# An antibody Fv against an AsnC family regulator

Target, an AsnC family transcriptional regulator from a Lentisphaeria bacterium (possibly a single domain of it): MVNAFILINIEGKDVREIATRLLEVEGVTEVYPIAGEYDILAVVRVADNPTLANIIVDEIIHKPGVRHTKTLFALDSYAKVDLEEVYRL

Starting antibody Fv: VH: QVQLQESGPGLVAPSQSLSITCTVSGFPHDEYLDNWVRQPPGKGLEWLGMIFFLDNETYNSALKSRLSISKDNSKSQVFLKMNSLHTDDTARYYCARLEFSNEEYWGQGTTVTVSS VL: DIVLTQSPASLSASVGETVTITCRASGNIGSYLAWYQQKQGKSPQLLVYYASYLADGVPSRFSGSGSGTQYSLKINSLQPDDFGSYYCQHRTASTYTFGGGTKLEIK

Predicted complex (target, then binder):
Amino acid sequence: MVNAFILINIEGKDVREIATRLLEVEGVTEVYPIAGEYDILAVVRVADNPTLANIIVDEIIHKPGVRHTKTLFALDSYAKVDLEEVYRL
Amino acid sequence: QVQLQESGPGLVAPSQSLSITCTVSGFPHDEYLDNWVRQPPGKGLEWLGMIFFLDNETYNSALKSRLSISKDNSKSQVFLKMNSLHTDDTARYYCARLEFSNEEYWGQGTTVTVSS
Amino acid sequence: DIVLTQSPASLSASVGETVTITCRASGNIGSYLAWYQQKQGKSPQLLVYYASYLADGVPSRFSGSGSGTQYSLKINSLQPDDFGSYYCQHRTASTYTFGGGTKLEIK
Repeated sequence: MVNAFILINIEGKDVREIATRLLEVEGVTEVYPIAGEYDILAVVRVADNPTLANIIVDEIIHKPGVRHTKTLFALDSYAKVDLEEVYRL
Repeated sequence: QVQLQESGPGLVAPSQSLSITCTVSGFPHDEYLDNWVRQPPGKGLEWLGMIFFLDNETYNSALKSRLSISKDNSKSQVFLKMNSLHTDDTARYYCARLEFSNEEYWGQGTTVTVSS
Repeated sequence: DIVLTQSPASLSASVGETVTITCRASGNIGSYLAWYQQKQGKSPQLLVYYASYLADGVPSRFSGSGSGTQYSLKINSLQPDDFGSYYCQHRTASTYTFGGGTKLEIK
């Protein structure tokens, strides 16, 4: 399982609408409006890197209001629950 | 400012291979995708394939068996290779970069003529 | 594979007219459709992304619309600089395939 955290800057003020649309994307498991340098954090959990790339280029960067993205790749995960069982890839 | 420039062979014989280099200059972003697009004389645009900053590639399914896209990050270069050329492969070849700062850059294109 | 069918293949119009170009996809592309303009001898330039959003610097007389499998580009009050070729492009399934193009010529 590949986990990635995509930091997103948006144009405009409709953070809720953009967050809702992002959450509709298969593989996006969580979306957080955030404070700071970026506006939204999207969490993507998928089977492999090619699937992650396809989601980014097909579903994220072209959404209206998305101006800039930065991808942080999780090298590992430490969790109180089994993430693979919870999100079922 | 980011600029793209294609460099290719000009004239190539049928059945041989085509290699084109796209050189990226300026201050490019580290997250992007690069497309290869061609345009035969008097015809429309044909997407050939792309390579992501994650190193995976996708190709036009009709041409996939003859195409290879690769990159060399240390030289800021992206490469297109096409095997088994036909005269129908005569076209202007473009590289284009979509940076994930939502900016898109195109090269001027390079003309490749496939003729005996 | 998604195939885009553009119509018309060519169109003649006068300055000041309004024209509409259509693009039909062989399957649902979720509004992930772009429109490009290409002037003679130049590289393509992005006009519209996500079916209806104008790229930076594109005049408001251009507008895109559509969803699912049917999309249109409308150009109001044609200017001399608008003559050239127009292409739709889908951006789905990790492919960026173009339609066949529409040549817009001055009448």

The site comprises a helical stretch of the target from N49 to H62, a loop containing K63, P64 and V66, and a strand from R67 to F73. Initially, the heavy chain covers the strand and hydrophobic helix residues such as A53, V57 and I61. The light chain meets the polar N54, D58, E59 and H62, along with the loop.

Numbering is sequential along each chain. Antibody residues are marked heavy or light, and unmarked residues belong to the target. Every structure and change in binding here is computed, and none has been checked by experiment. Each round edits the baseline, the best design up to that point.

## Heavy CDR-H2 and its partner loops

Round 1 tries heavy F52L/N102Y, and the model finds it far less likely to bind than the starting design. In the baseline, heavy F52 rests on A53 and V57, while heavy N102 in CDR-H3 lies against R67 and shares a backbone hydrogen bond with it. The variant cannot be placed reliably on the target. Losing a ring at the helix or adding one beside the strand could be responsible, and the pair is dropped.

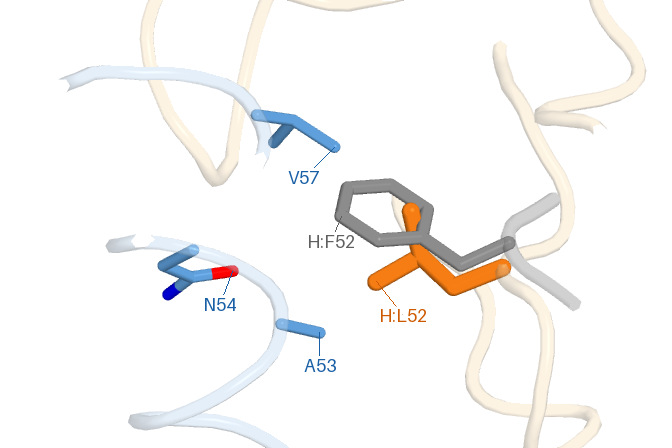
Heavy F52L near A53, N54 and V57, with the variant laid onto the earlier pose, the old side chain gray, the new one orange and target residues blue. These views use one predicted model apiece and draw its polar contacts as dashes; the text goes by what most predictions agree on, which may be fewer bonds.

Round 2, heavy N56Y with light S94E, is far more likely to bind, by the model, and becomes the baseline. Heavy N56 touches only A53, whereas tyrosine also covers P50, and proline is a good packing partner for an aromatic ring. In CDR-L3, light S94 hydrogen bonds to N54 and D58, but glutamate only grazes N54. Heavy F100 and N102 also lose their backbone bonds to the strand, while heavy E31 gains a hydrogen bond to T69. The added packing is a plausible benefit, though this round cannot separate the two edits.

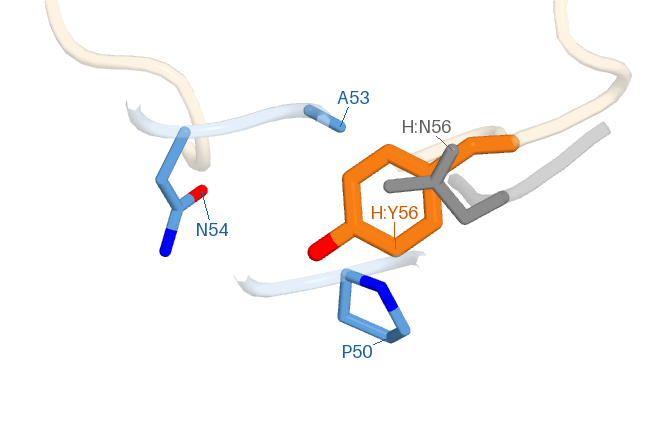
Heavy N56Y beside P50, A53 and N54.

## The light-chain tyrosines

Light Y50F, in round 3, leaves the design much less likely to bind in the model. This CDR-L2 tyrosine lies against K63 and P64, and phenylalanine keeps only P64. Heavy L98 also comes away from I61, and heavy E31 and F100 from T69. The hydroxyl may help seat the antibody, although it has no evident hydrogen bond to the target. Tyrosine stays.

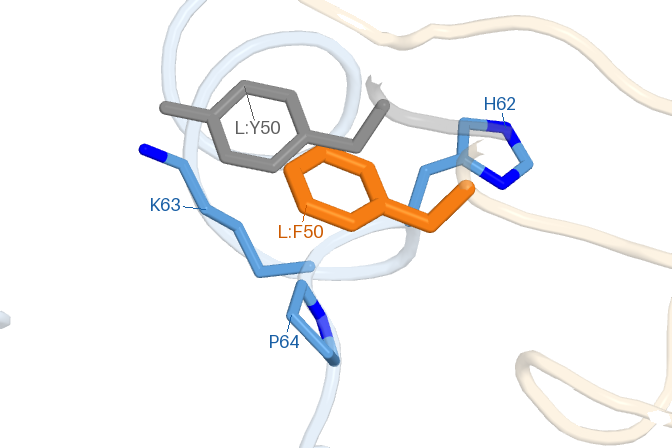
Light Y50F beside H62, K63 and P64.

Round 4 makes light Y32L, which the model rates less likely to bind. In CDR-L1, the tyrosine packs against D58, H62 and K63 and hydrogen bonds to K63 and the D58 backbone. Leucine, shorter and without a polar tip, only brushes these residues. New hydrogen bonds from heavy E99 to H68 and light Y53 to K13 apparently fail to compensate, and the edit is discarded.

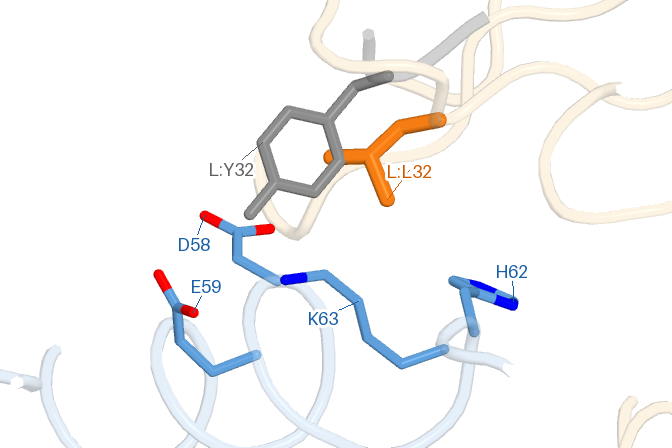
Light Y32L among D58, E59, H62 and K63.

## The start of the helix

With heavy Y56G in round 5, the design is predicted to be far less likely to bind. Glycine removes the ring that covers P50 and A53, and no dependable complex emerges. This suggests that the ring matters, although a more flexible CDR-H2 could also contribute. The baseline is unchanged.

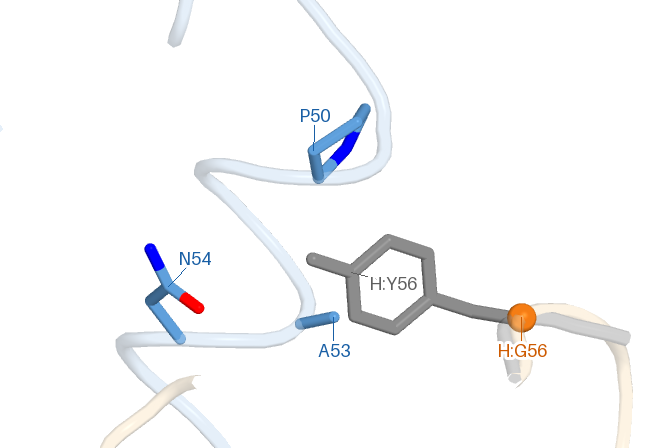
Heavy Y56G near P50, A53 and N54, with the variant laid onto the earlier pose.

Round 6 introduces heavy L54I, and by the model the result is more likely to bind. Leucine at this CDR-H2 position touches only F73. Isoleucine keeps that contact and adds N49 and L52. The two side chains are equal in size, so branching nearer the backbone probably fits the surface between helix and strand better. Heavy I54 joins the baseline.

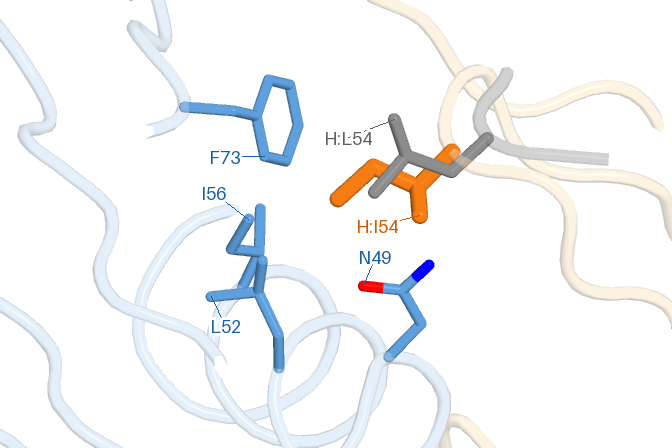
Heavy L54I among N49, L52, I56 and F73.

## Along the helix and into the loop

The model judges light A93S, in round 7, much less likely to bind. This CDR-L3 alanine sits against N54 and V57, with its backbone hydrogen bonded to D58. Serine preserves the bond but loses the packing, while heavy F52 loses I61 and heavy I54 loses N49. A hydroxyl seems ill suited to the spot beside nonpolar V57, so alanine is retained.

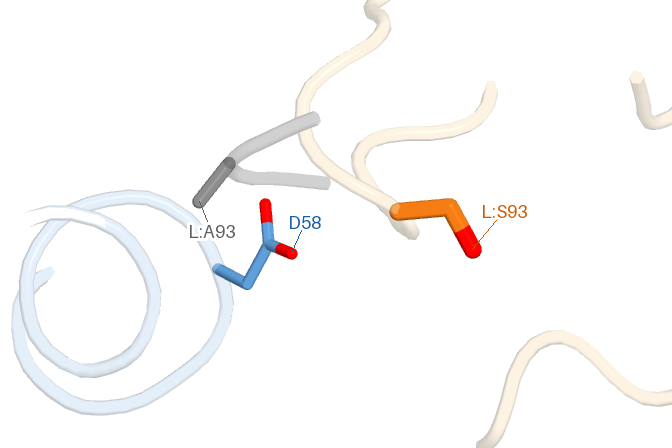
Light A93S near D58, with the old binder laid onto the new pose.

Round 8 combines heavy L33P with light Y53F and comes out far less likely to bind, by the model. In the baseline, heavy L33 in CDR-H1 covers V57 and I61, and light Y53 in CDR-L2 rests on P64. The variant has no trustworthy placement. Proline could both shorten the hydrophobic reach and distort the backbone, but the lost tyrosine hydroxyl cannot be ruled out. Neither edit is kept.

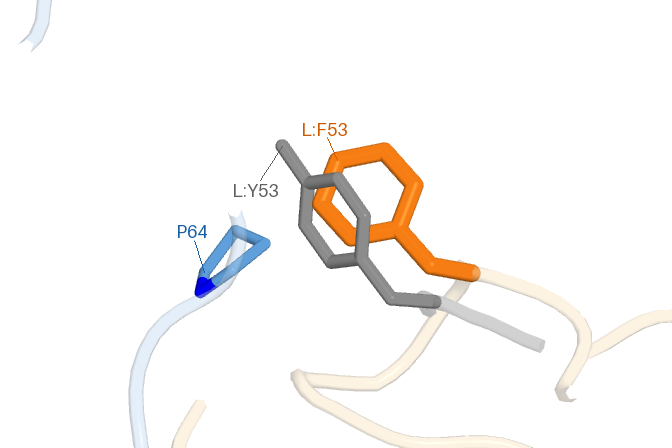
Light Y53F near P64, with the variant laid onto the earlier pose.

After heavy F52V in round 9, the modelled design is about as likely to bind as before. Phenylalanine now spans A53, I56, V57 and I61, while valine reaches only V57. However, heavy F53 picks up I56 and heavy S101 hydrogen bonds to the V66 backbone, which may offset the loss. A ring is therefore not essential here, which hints, without proving it, that heavy N102Y contributes to the round 1 result. The baseline keeps phenylalanine.

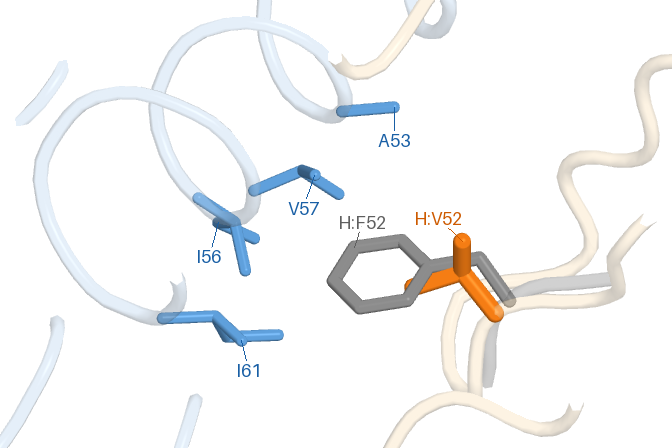
Heavy F52V beside A53, I56, V57 and I61.

Round 10 tests heavy Y56D: far less likely to bind, according to the model. The ring over P50 and A53 gives way to a short, charged side chain, and the position of the antibody becomes uncertain. As with glycine, the likely cost is lost cover over this nonpolar patch. Tyrosine remains.

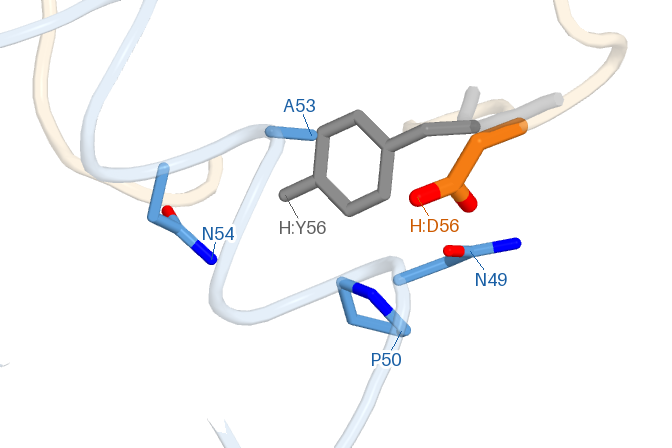
Heavy Y56D near N49, P50, A53 and N54, with the variant laid onto the earlier pose.

Heavy L33D, in round 11, is also predicted to be much less likely to bind and is set aside. Leucine packs against V57 and I61, whereas the aspartate variant yields no reliable complex. Burying a carboxylate against these side chains would be costly. Together with round 8, this suggests that the position needs a hydrophobic side chain with leucine's reach.

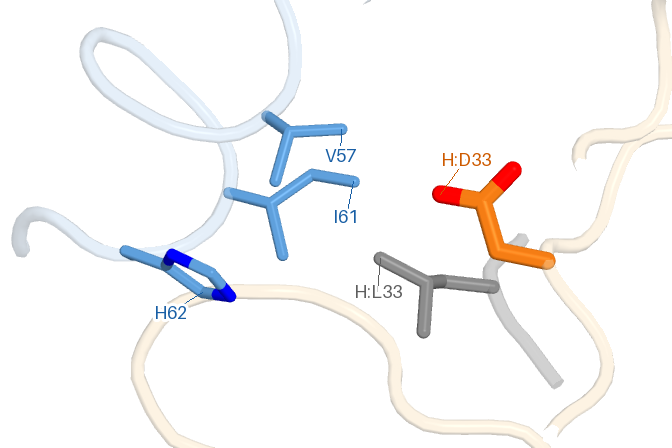
Heavy L33D near V57, I61 and H62, with the variant laid onto the earlier pose.

In round 12, heavy M50I leaves the design about equally likely to bind in the model. Neither side chain at this CDR-H2 position touches the target consistently, so a hydrophobic swap probably has little to alter. Methionine stays.

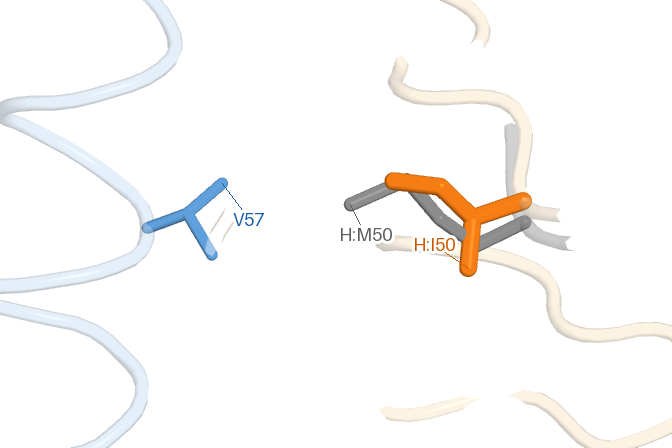
Heavy M50I near V57.

## Around I61 and H62

Round 13 pairs heavy N102I with light Y50F, and the model finds the pair less likely to bind. Heavy N102 now hydrogen bonds to the I61 backbone, while isoleucine makes no lasting contact. Heavy F100 also loses V66. Light F50 keeps both K63 and P64 this time, so losing K63 cannot be a general explanation for its effect. Since light Y50F is unfavorable alone, the cost of heavy N102I remains unclear. Both are dropped.

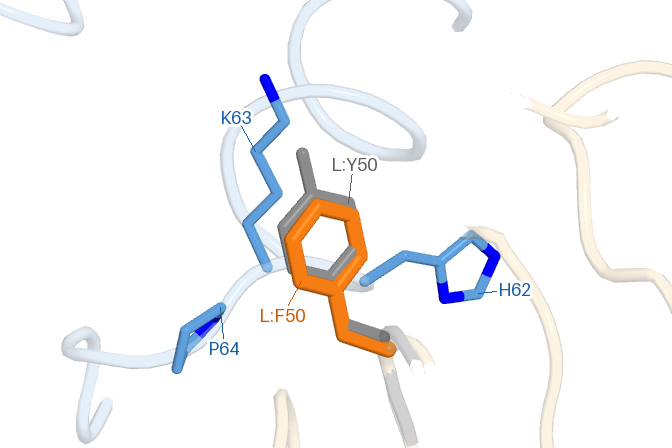
Light Y50F beside H62, K63 and P64.

Light Y96D makes the round 14 design more likely to bind, by the model, and is carried forward. This CDR-L3 tyrosine packs against H62 and hydrogen bonds to it, but aspartate has no consistent target contact. Instead, light R91 gains a hydrogen bond to H62 and light E94 settles against N54, while heavy I54 loses N49. Removing the ring may let its neighbors fit better, though the contacts do not fully explain the gain.

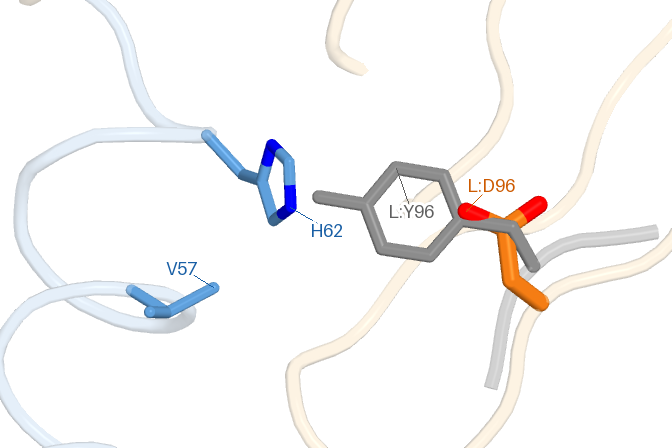
Light Y96D near V57 and H62.

## The rim at P50 and N54

Round 15 tries heavy Y56F, which the model rates about as likely to bind as the baseline. Tyrosine at this stage covers P50 and A53 and hydrogen bonds to N54. Phenylalanine keeps the packing, and light E94 takes up a hydrogen bond to N54. The ring thus appears to matter more than its hydroxyl. The edit is not adopted.

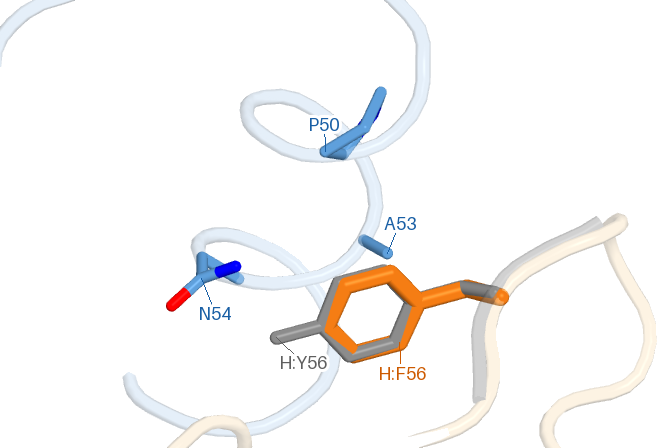
Heavy Y56F beside P50, A53 and N54.

## What the target wants

The best design comes from round 14 and carries heavy L54I/N56Y and light S94E/Y96D. It has a confidently predicted interface and, by the model, is far more likely to bind than the start.

Final sequence: VH: QVQLQESGPGLVAPSQSLSITCTVSGFPHDEYLDNWVRQPPGKGLEWLGMIFFIDYETYNSALKSRLSISKDNSKSQVFLKMNSLHTDDTARYYCARLEFSNEEYWGQGTTVTVSS VL: DIVLTQSPASLSASVGETVTITCRASGNIGSYLAWYQQKQGKSPQLLVYYASYLADGVPSRFSGSGSGTQYSLKINSLQPDDFGSYYCQHRTAETDTFGGGTKLEIK

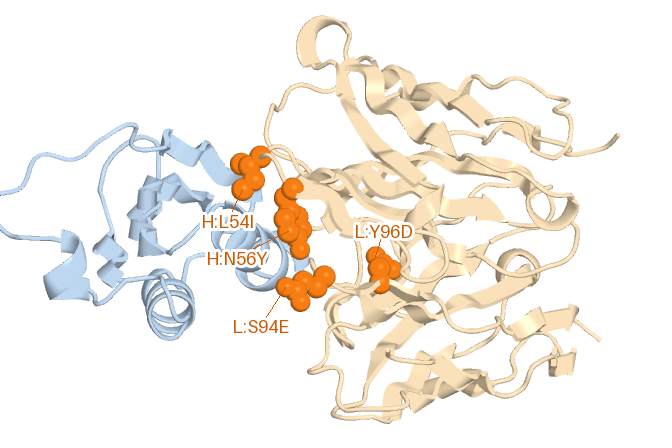
The whole final complex, with the target pale blue, the binder pale orange and side chains that differ from the start shown as orange spheres.

The predictions favor hydrophobic cover along the helix: an aromatic ring at heavy 56 over P50 and A53, isoleucine at heavy 54 between L52 and F73, leucine at heavy 33 on V57 and I61, and alanine at light 93. Heavy 52 accepts phenylalanine or valine. Toward the strand, heavy F100 spans helix, loop and strand, heavy E31 hydrogen bonds to T69 and T71, and heavy D30 forms a salt bridge with K70, though none of these is tested by an edit.

Around the polar end of the helix and the loop, the predictions favor tyrosine at light 32 and 50, and aspartate over tyrosine at light 96, with light R91 engaging H62. They argue against aspartate at heavy 33 or 56, glycine at heavy 56, serine at light 93, leucine at light 32 and phenylalanine at light 50.